A protein surface on which aromatic side chains lie among charged groups and exposed backbone poses a double problem: a binder must cover the rings closely, yet find partners for the polar atoms from which it strips water. The site considered here, on a HEPN domain-containing protein from Gammaproteobacteria, was such a surface.

The target sequence was: MTNNWQGYTNKMLFHSRLLMEAWEDADELAKPAFREACLNAMVQAYQSLLAEIMTSYRLPVNQLPTLDEAINSVHHKGEVSSELQYIEKLEQHDSWLSALLKNHQECSMPIQRKSINCNEIPLFNANSVRLDQPEGFLSVLGFLKELVTYSRNFSLEW

The starting design, a minibinder of 77 residues with two helices joined by a loop, was: DEELEELKAEYRKLKEEFADLLIANANKLMQIDPRENPEAYDAAKAATEAQIAEKEKEIEEVRDLFYEKKEERRLAQ

A model of the two together, with the target as the first chain:
Amino acid sequence: MTNNWQGYTNKMLFHSRLLMEAWEDADELAKPAFREACLNAMVQAYQSLLAEIMTSYRLPVNQLPTLDEAINSVHHKGEVSSELQYIEKLEQHDSWLSALLKNHQECSMPIQRKSINCNEIPLFNANSVRLDQPEGFLSVLGFLKELVTYSRNFSLEW
Amino acid sequence: DEELEELKAEYRKLKEEFADLLIANANKLMQIDPRENPEAYDAAKAATEAQIAEKEKEIEEVRDLFYEKKEERRLAQ
Repeated sequence: MTNNWQGYTNKMLFHSRLLMEAWEDADELAKPAFREACLNAMVQAYQSLLAEIMTSYRLPVNQLPTLDEAINSVHHKGEVSSELQYIEKLEQHDSWLSALLKNHQECSMPIQRKSINCNEIPLFNANSVRLDQPEGFLSVLGFLKELVTYSRNFSLEW
Repeated sequence: DEELEELKAEYRKLKEEFADLLIANANKLMQIDPRENPEAYDAAKAATEAQIAEKEKEIEEVRDLFYEKKEERRLAQ
């Protein structure tokens, strides 16, 4: 008995697109709700893809995994996933994925609105600015779809 | 079987190249503001999509050949 993680990934990618379009068209008061919903859908699509990768190694997956859980489970089985290694590079470096996850985390926690610490003047981070607008999300959605394609089309059982 | 192992090795090499291409292409597109310079963004996007499609085709050809050869050997038993 297996969960349909491929179907769930496809659903969340579709929801992400619809929510991004709703965000673009929303009134100012509604924009934050649609932005947050879009971030949630994209992260769920990403996590569902991790579940798809685990499934290709015949690992049981009953809930959305984290990257660490996916890597550890595959490693415990004595396997190495090139897909998970690539994803690990994306999370460890400044990337579209790390920007997505940071923005999702900020929206998912009761964090005070951004305040700039006068003693810590950070260099400008282009990734953060782009995800405050729907156009930035269009780019990230495209990169996420490329990741899904990479992971699905070239996962082989040898 | 040396041929099957050579195909596996080529497949792994192509997948590593594809991952490197995806990283490089994402970094390139992130440097272009599509609102400020839409023509440059569209051109870069089209070029990156073409590179990705070509690499995908190379990988698919090796994968298909591997399974074709594997099946031929199974049926010959």

Every structure and effect described here came from prediction, and no binding measurement contributed. Each mutant was made from, and compared with, the working design, meaning the best design up to that point. All changes were in the binder.

The first mutant combined K15R, A26Y, P34W and I52H. Binder K15 had formed a salt bridge with target E83 and touched Y150 and F154, while A26 rested on target F143, I52 met target E146, and P34 had no lasting partner. The mutant was inferior by the score and was discarded. It could not be placed reliably on the target, so no contacts were available to explain the loss.

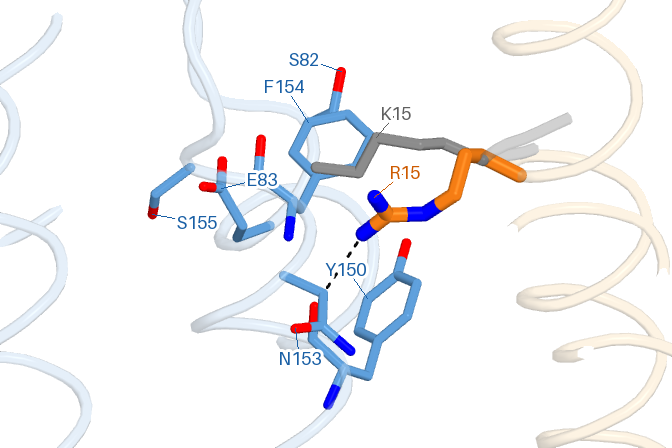
K15R is shown near target E83, Y150 and F154, with the old side chain gray, the new one orange and target residues blue. Each close-up shows one of several predicted models, with close polar atoms joined by dashes; only those that persist from model to model count as bonds in the text.

E17Q and D20S removed two negative charges from the first helix, where E17 had made no steady contact and D20 had only grazed target K89. The pair was expected to hurt, and the starting design stood. The binding geometry became uncertain. A lost attraction to K89 may have contributed, though neither change was tested alone.

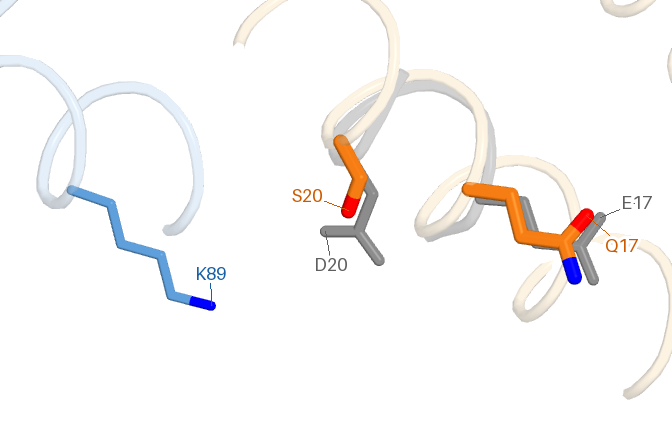
D20S and E17Q are shown with target K89.

I23F placed an aromatic ring in the first helix, where isoleucine had touched target Y86. This change was predicted to strengthen binding and entered the working design. The phenylalanine lay against target Y86, K89 and L90, with a backbone hydrogen bond to Y86, and binder M30 gained contact with target W96. Binder Y11 and K15 lost some contacts around target F154, but the broader coverage offered by the ring probably outweighed this.

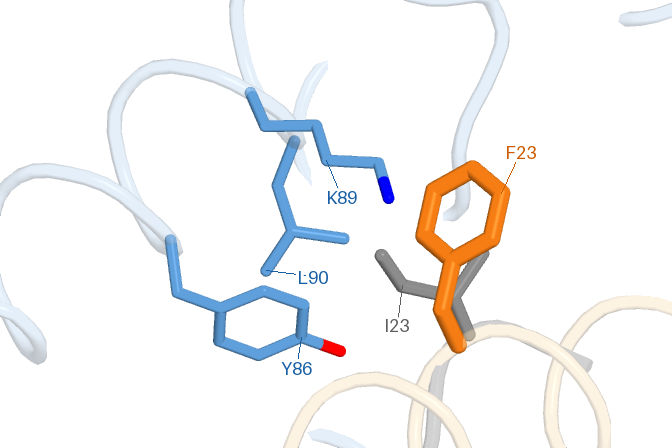
I23F is shown with target Y86, K89 and L90.

The next mutant joined the reversal F23I to N27I, Q31V and R63M. F23 had covered the patch around target Y86 and R63 had touched target L156, whereas N27 and Q31 lacked regular partners. It was far inferior by the score and was dropped. No dependable complex emerged; removal of the ring was a likely contributor, given its earlier effect in isolation.

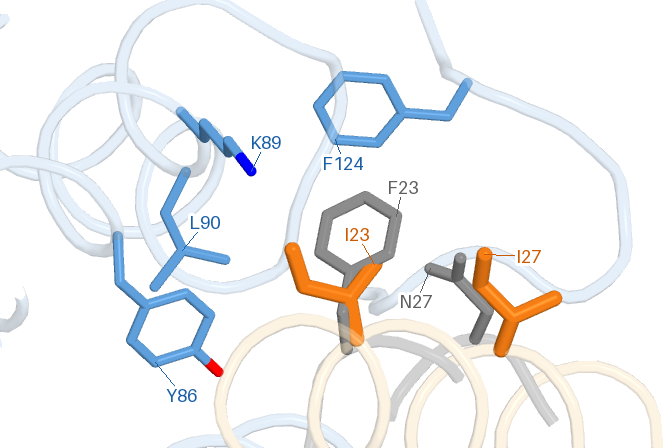
F23I and N27I are shown with target Y86, K89, L90 and F124.

L22M and K70R altered one residue in each helix. L22 had sat among target Y86, E146 and Y150, and K70 had no consistent contact. Together they were expected to help, and both were kept. Methionine retained the same neighbours, while arginine donated a hydrogen bond to the backbone of target E157. Either an easier fit of the flexible, unbranched methionine or the added bond could have supplied the gain.

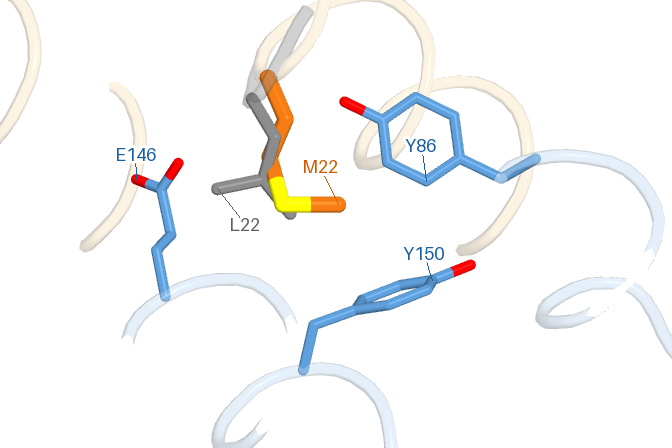
L22M is shown with target Y86, E146 and Y150.

M22I and R70N then replaced that methionine, beside target Y86 and Y150, and the arginine bonded to target E157. They were predicted to weaken binding greatly and were rejected. The placement was unreliable, leaving two untested explanations: isoleucine branches close to the backbone and may have fitted poorly, and asparagine has much less reach than arginine.

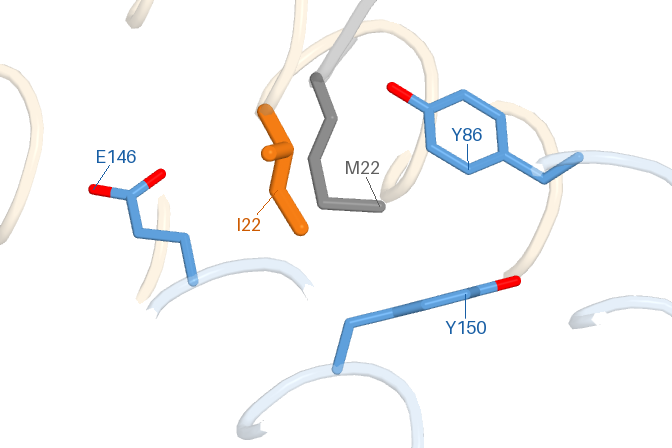
M22I is shown among target Y86, E146 and Y150.

F23L was paired with I59Y. In the working design F23 had touched target Y86, K89, L90 and H93, and I59, in the second helix, had met target F154. This mutant was far inferior by the score and was set aside. Tyrosine still reached F154, but leucine only brushed Y86 and L90. The thinner coverage suggested a need for the ring, although the bulk of tyrosine may also have mattered.

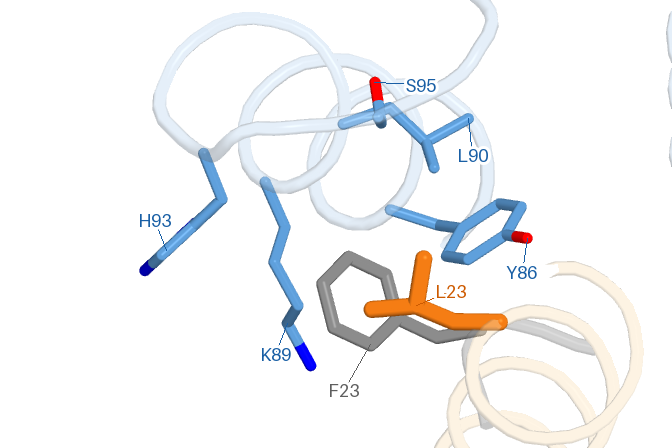
F23L is shown with target Y86, K89, L90 and H93.

A19I enlarged a first-helix alanine that had lain against target Y86. It was expected to hurt considerably, so alanine stayed. Isoleucine touched target S82 and Y150 as well as Y86, but binder F23 lost its backbone hydrogen bond to Y86. The extra bulk probably held the helix away from its preferred seat, showing how added contacts can accompany a poorer fit.

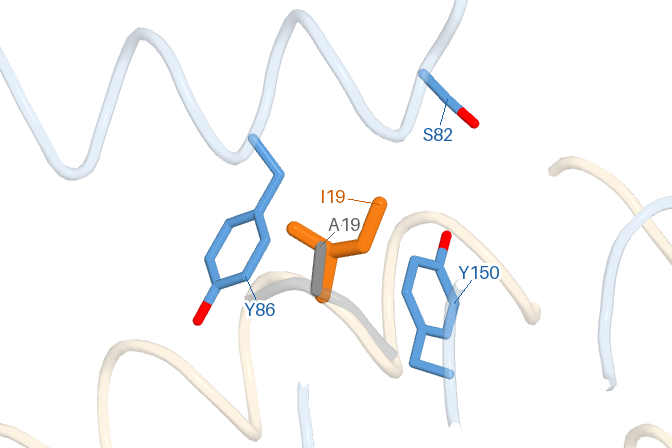
A19I is shown with target S82, Y86 and Y150.

Four conservative changes followed: R12K, E16D, N27Q and I59V. R12 and E16 had no stable partners, N27 had been at the edge of contact with target D94, and I59 had rested on target F154. The mutant was superior by the score and became the working design. K12 now touched target V80 and hydrogen-bonded to S82 and Q85, D16 bonded to target S82, and the longer Q27 reached the backbone of D94. V59 stayed against F154. The new polar contacts plausibly helped, but the credit could not be divided.

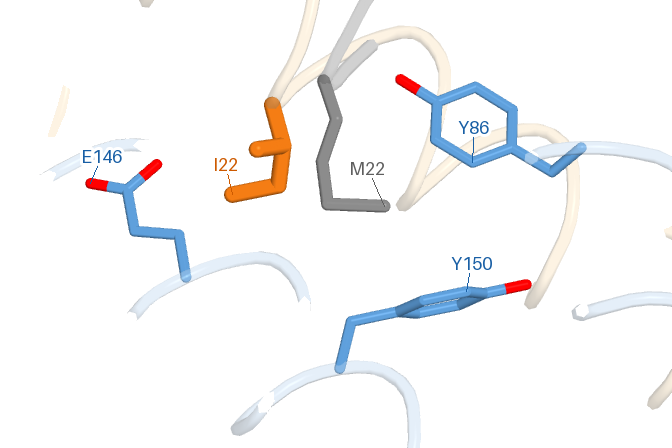
M22I is shown beside target Y86, E146 and Y150.

Correction of order: the preceding four changes were made after the mutant that paired M22I with R63Y. There, M22 had lain among target Y86, E146 and Y150, and R63 had only skimmed target N153 and L156. That pair was predicted to weaken binding sharply and was not retained. It gave no trustworthy arrangement, which was consistent with a poor fit of isoleucine without isolating it. The working design therefore advanced only through R12K, E16D, N27Q and I59V.

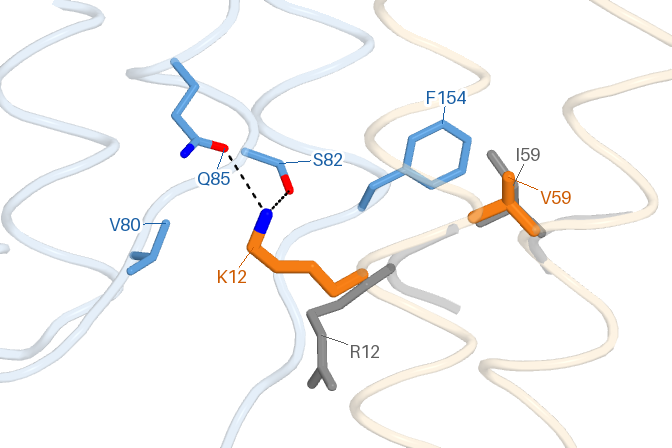
R12K and I59V are shown with target V80, S82, Q85 and F154.

Another mutant carried K8R, M22R, Q27E and M30L. K8 had touched target W158, M22 the target's Y86, E146 and Y150, Q27 the backbone of target D94, and M30 the target's S95, W96 and V129. The set was expected to hurt severely and was abandoned. Its position on the target was unresolved. Burying a charge between tyrosines, or bringing glutamate near the acidic D94, could each have been costly.

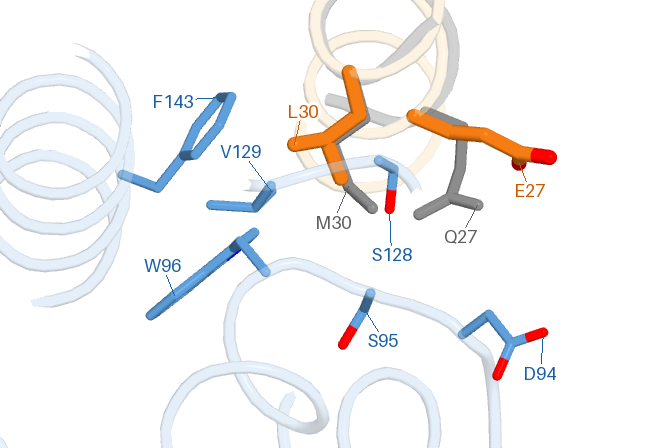
M30L and Q27E, laid onto the earlier design's pose, are shown with target D94, S95, W96 and V129.

Y11F and F66V faced the target's C-terminal end. Y11 had hydrogen-bonded to the backbone of target F154 and touched F154 and L156, while F66 had met target L156 and W158. The pair was predicted to strengthen binding and was carried forward. F11 kept the nonpolar contacts without the hydrogen bond, V66 touched only L156, and binder K8 left W158. These losses did not explain the gain.

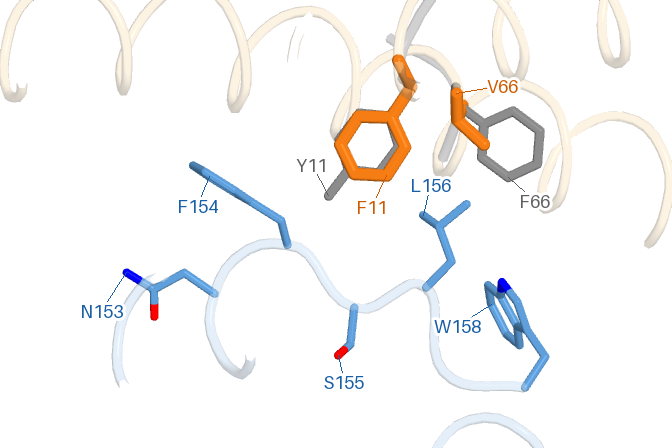
Y11F and F66V are shown with target F154, L156 and W158.

F18M and R63Q replaced a ring lying on target Y150 and F154 and an arginine loosely adjoining target N153 to L156. The mutant was essentially level by the score, and the working design was unchanged. Methionine kept the ring's neighbours, glutamine bonded to the backbone of target N153 and S155, and binder E60 met F154. The changes may each have been neutral, or may have cancelled.

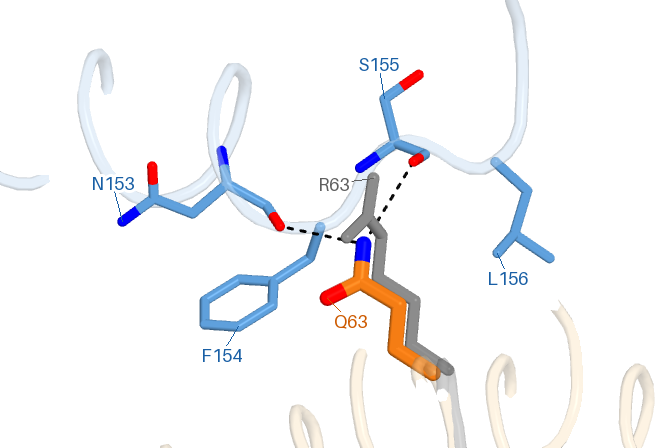
R63Q is shown with target N153, F154, S155 and L156.

M22I, M30L, I32E and R70Y were then made together. M22 had occupied its site by target Y86 and Y150, M30 had touched target S95, W96, N127 and V129, and R70 had leaned on target W158; I32, in the loop, had no steady partner. The mutant was far inferior by the score and was discarded. No binding mode could be assigned with confidence, as with the earlier mutants containing M22I, though the other changes could have shared the blame.

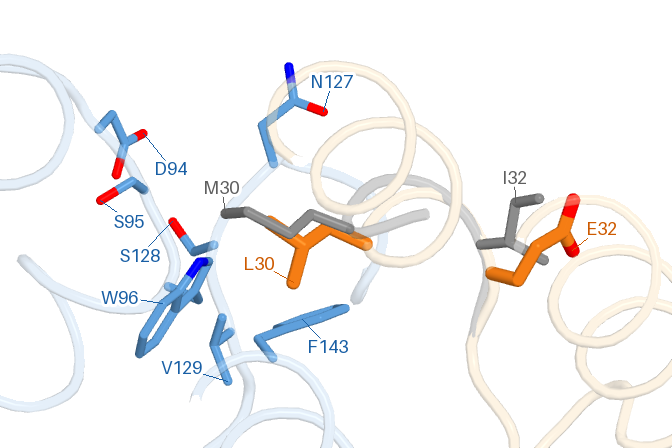
M30L and I32E are shown with target S95, W96, N127 and V129.

A19V put a small branched side chain in place of the alanine against target Y86. It was predicted to weaken binding markedly and was rejected. Valine added contact with target Y150, but hydrogen bonds from binder K12, K15 and D16 to target Q85, Y150 and S82, respectively, disappeared. As with isoleucine, crowding here seemed to disturb other parts of the helix.

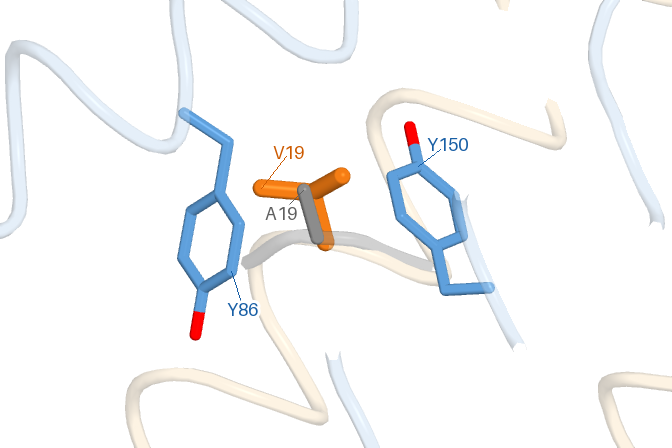
A19V is shown with target Y86 and Y150.

I52K and R63Q both lay in the second helix, where I52 had scarcely reached target E146 and R63 had only glancing contact with target N153 to L156. They were expected to help and were adopted. Lysine formed a salt bridge with E146, although binder E49 also came close to that like charge, and glutamine again bonded to the backbone of N153 and S155. The salt bridge was a plausible source of the gain, but neither change was examined alone.

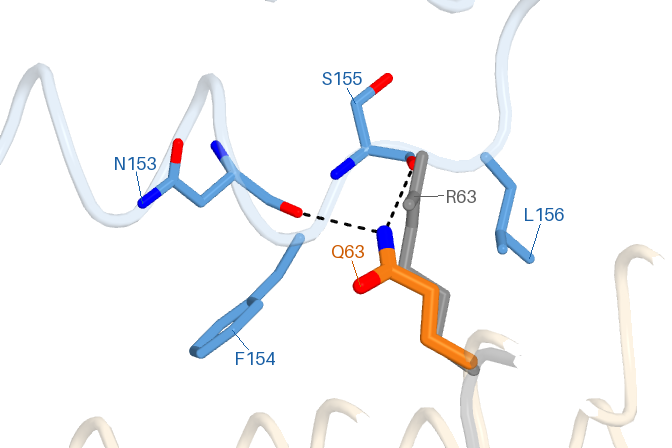
R63Q is shown beside target N153, F154, S155 and L156.

D20V, M30V, I32V and E56D spanned both helices and the loop. D20 had formed a salt bridge with target K89, M30 had touched target S95 and V129 and shared a backbone hydrogen bond with S128, I32 had grazed target A126 to S128, and E56 had met target F154. The combination was expected to hurt greatly and was dropped. V20 and V32 held no lasting contacts, V30 touched target V129 and F143, and D56 remained on F154. Contacts gained elsewhere apparently failed to offset the lost salt bridge and loop interactions.

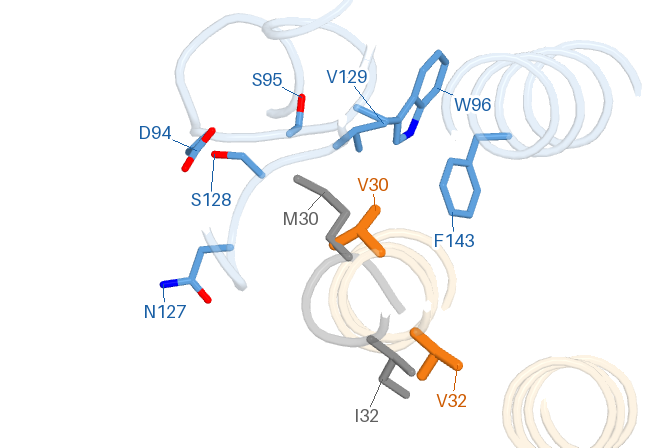
M30V and I32V are shown with target S95, S128, V129 and F143.

M22F introduced a ring where methionine had lain among target Y86, E146 and Y150. It was far inferior by the score, and methionine was retained. Phenylalanine kept those neighbours and added target L147, but binder K15 and M30 lost their backbone hydrogen bonds with target Y150 and S128. The rigid ring probably shifted the helix.

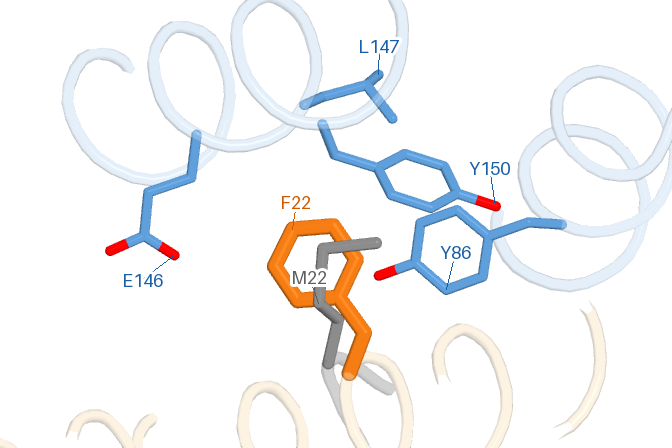
M22F is shown with target Y86, E146, L147 and Y150.

The best design overall was thus the one completed by I52K and R63Q. It also carried Y11F, R12K, E16D, L22M, I23F, N27Q, I59V, F66V and K70R, was far superior to the start by the score, and had a confidently predicted interface.

Its sequence was: DEELEELKAEFKKLKDEFADLMFANAQKLMQIDPRENPEAYDAAKAATEAQKAEKEKEVEEVQDLVYEKREERRLAQ

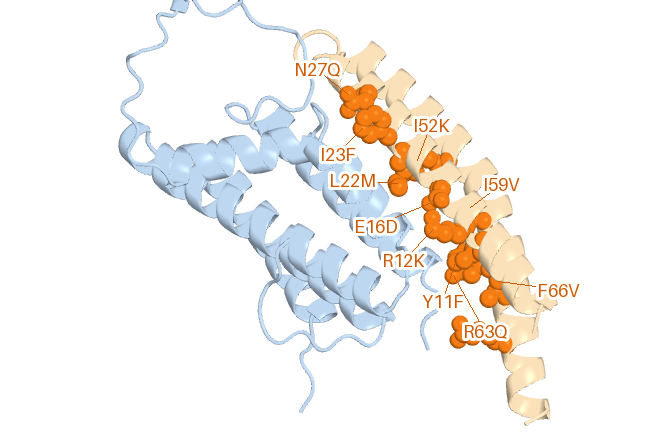
The final complex is shown with the target pale blue, the binder pale orange and side chains that differ from the start as orange spheres.

The predictions favored a first helix fitted closely around target Y86 and Y150. The clearest evidence, from single changes, supported a small alanine at binder position 19, a flexible methionine over a ring at 22, and an aromatic phenylalanine at 23. Binder F11, F18, V59 and V66 supplied nonpolar cover for target F154 and L156, and M30 lay against the target loops at S95 and V129.

Around this core, on the less direct evidence of combined changes, the predictions favored polar side chains of suitable reach: binder K12 and D16 at target Q85 and S82, and binder Q27, Q63 and R70 at exposed target backbone. Binder K15, D20 and K52 complemented the charges of target E83, K89 and E146. The predictions disfavored added bulk at 19 and a ring at 22, as well as mutants that put isoleucine or arginine at 22, removed the ring at 23, or gave up D20 or M30.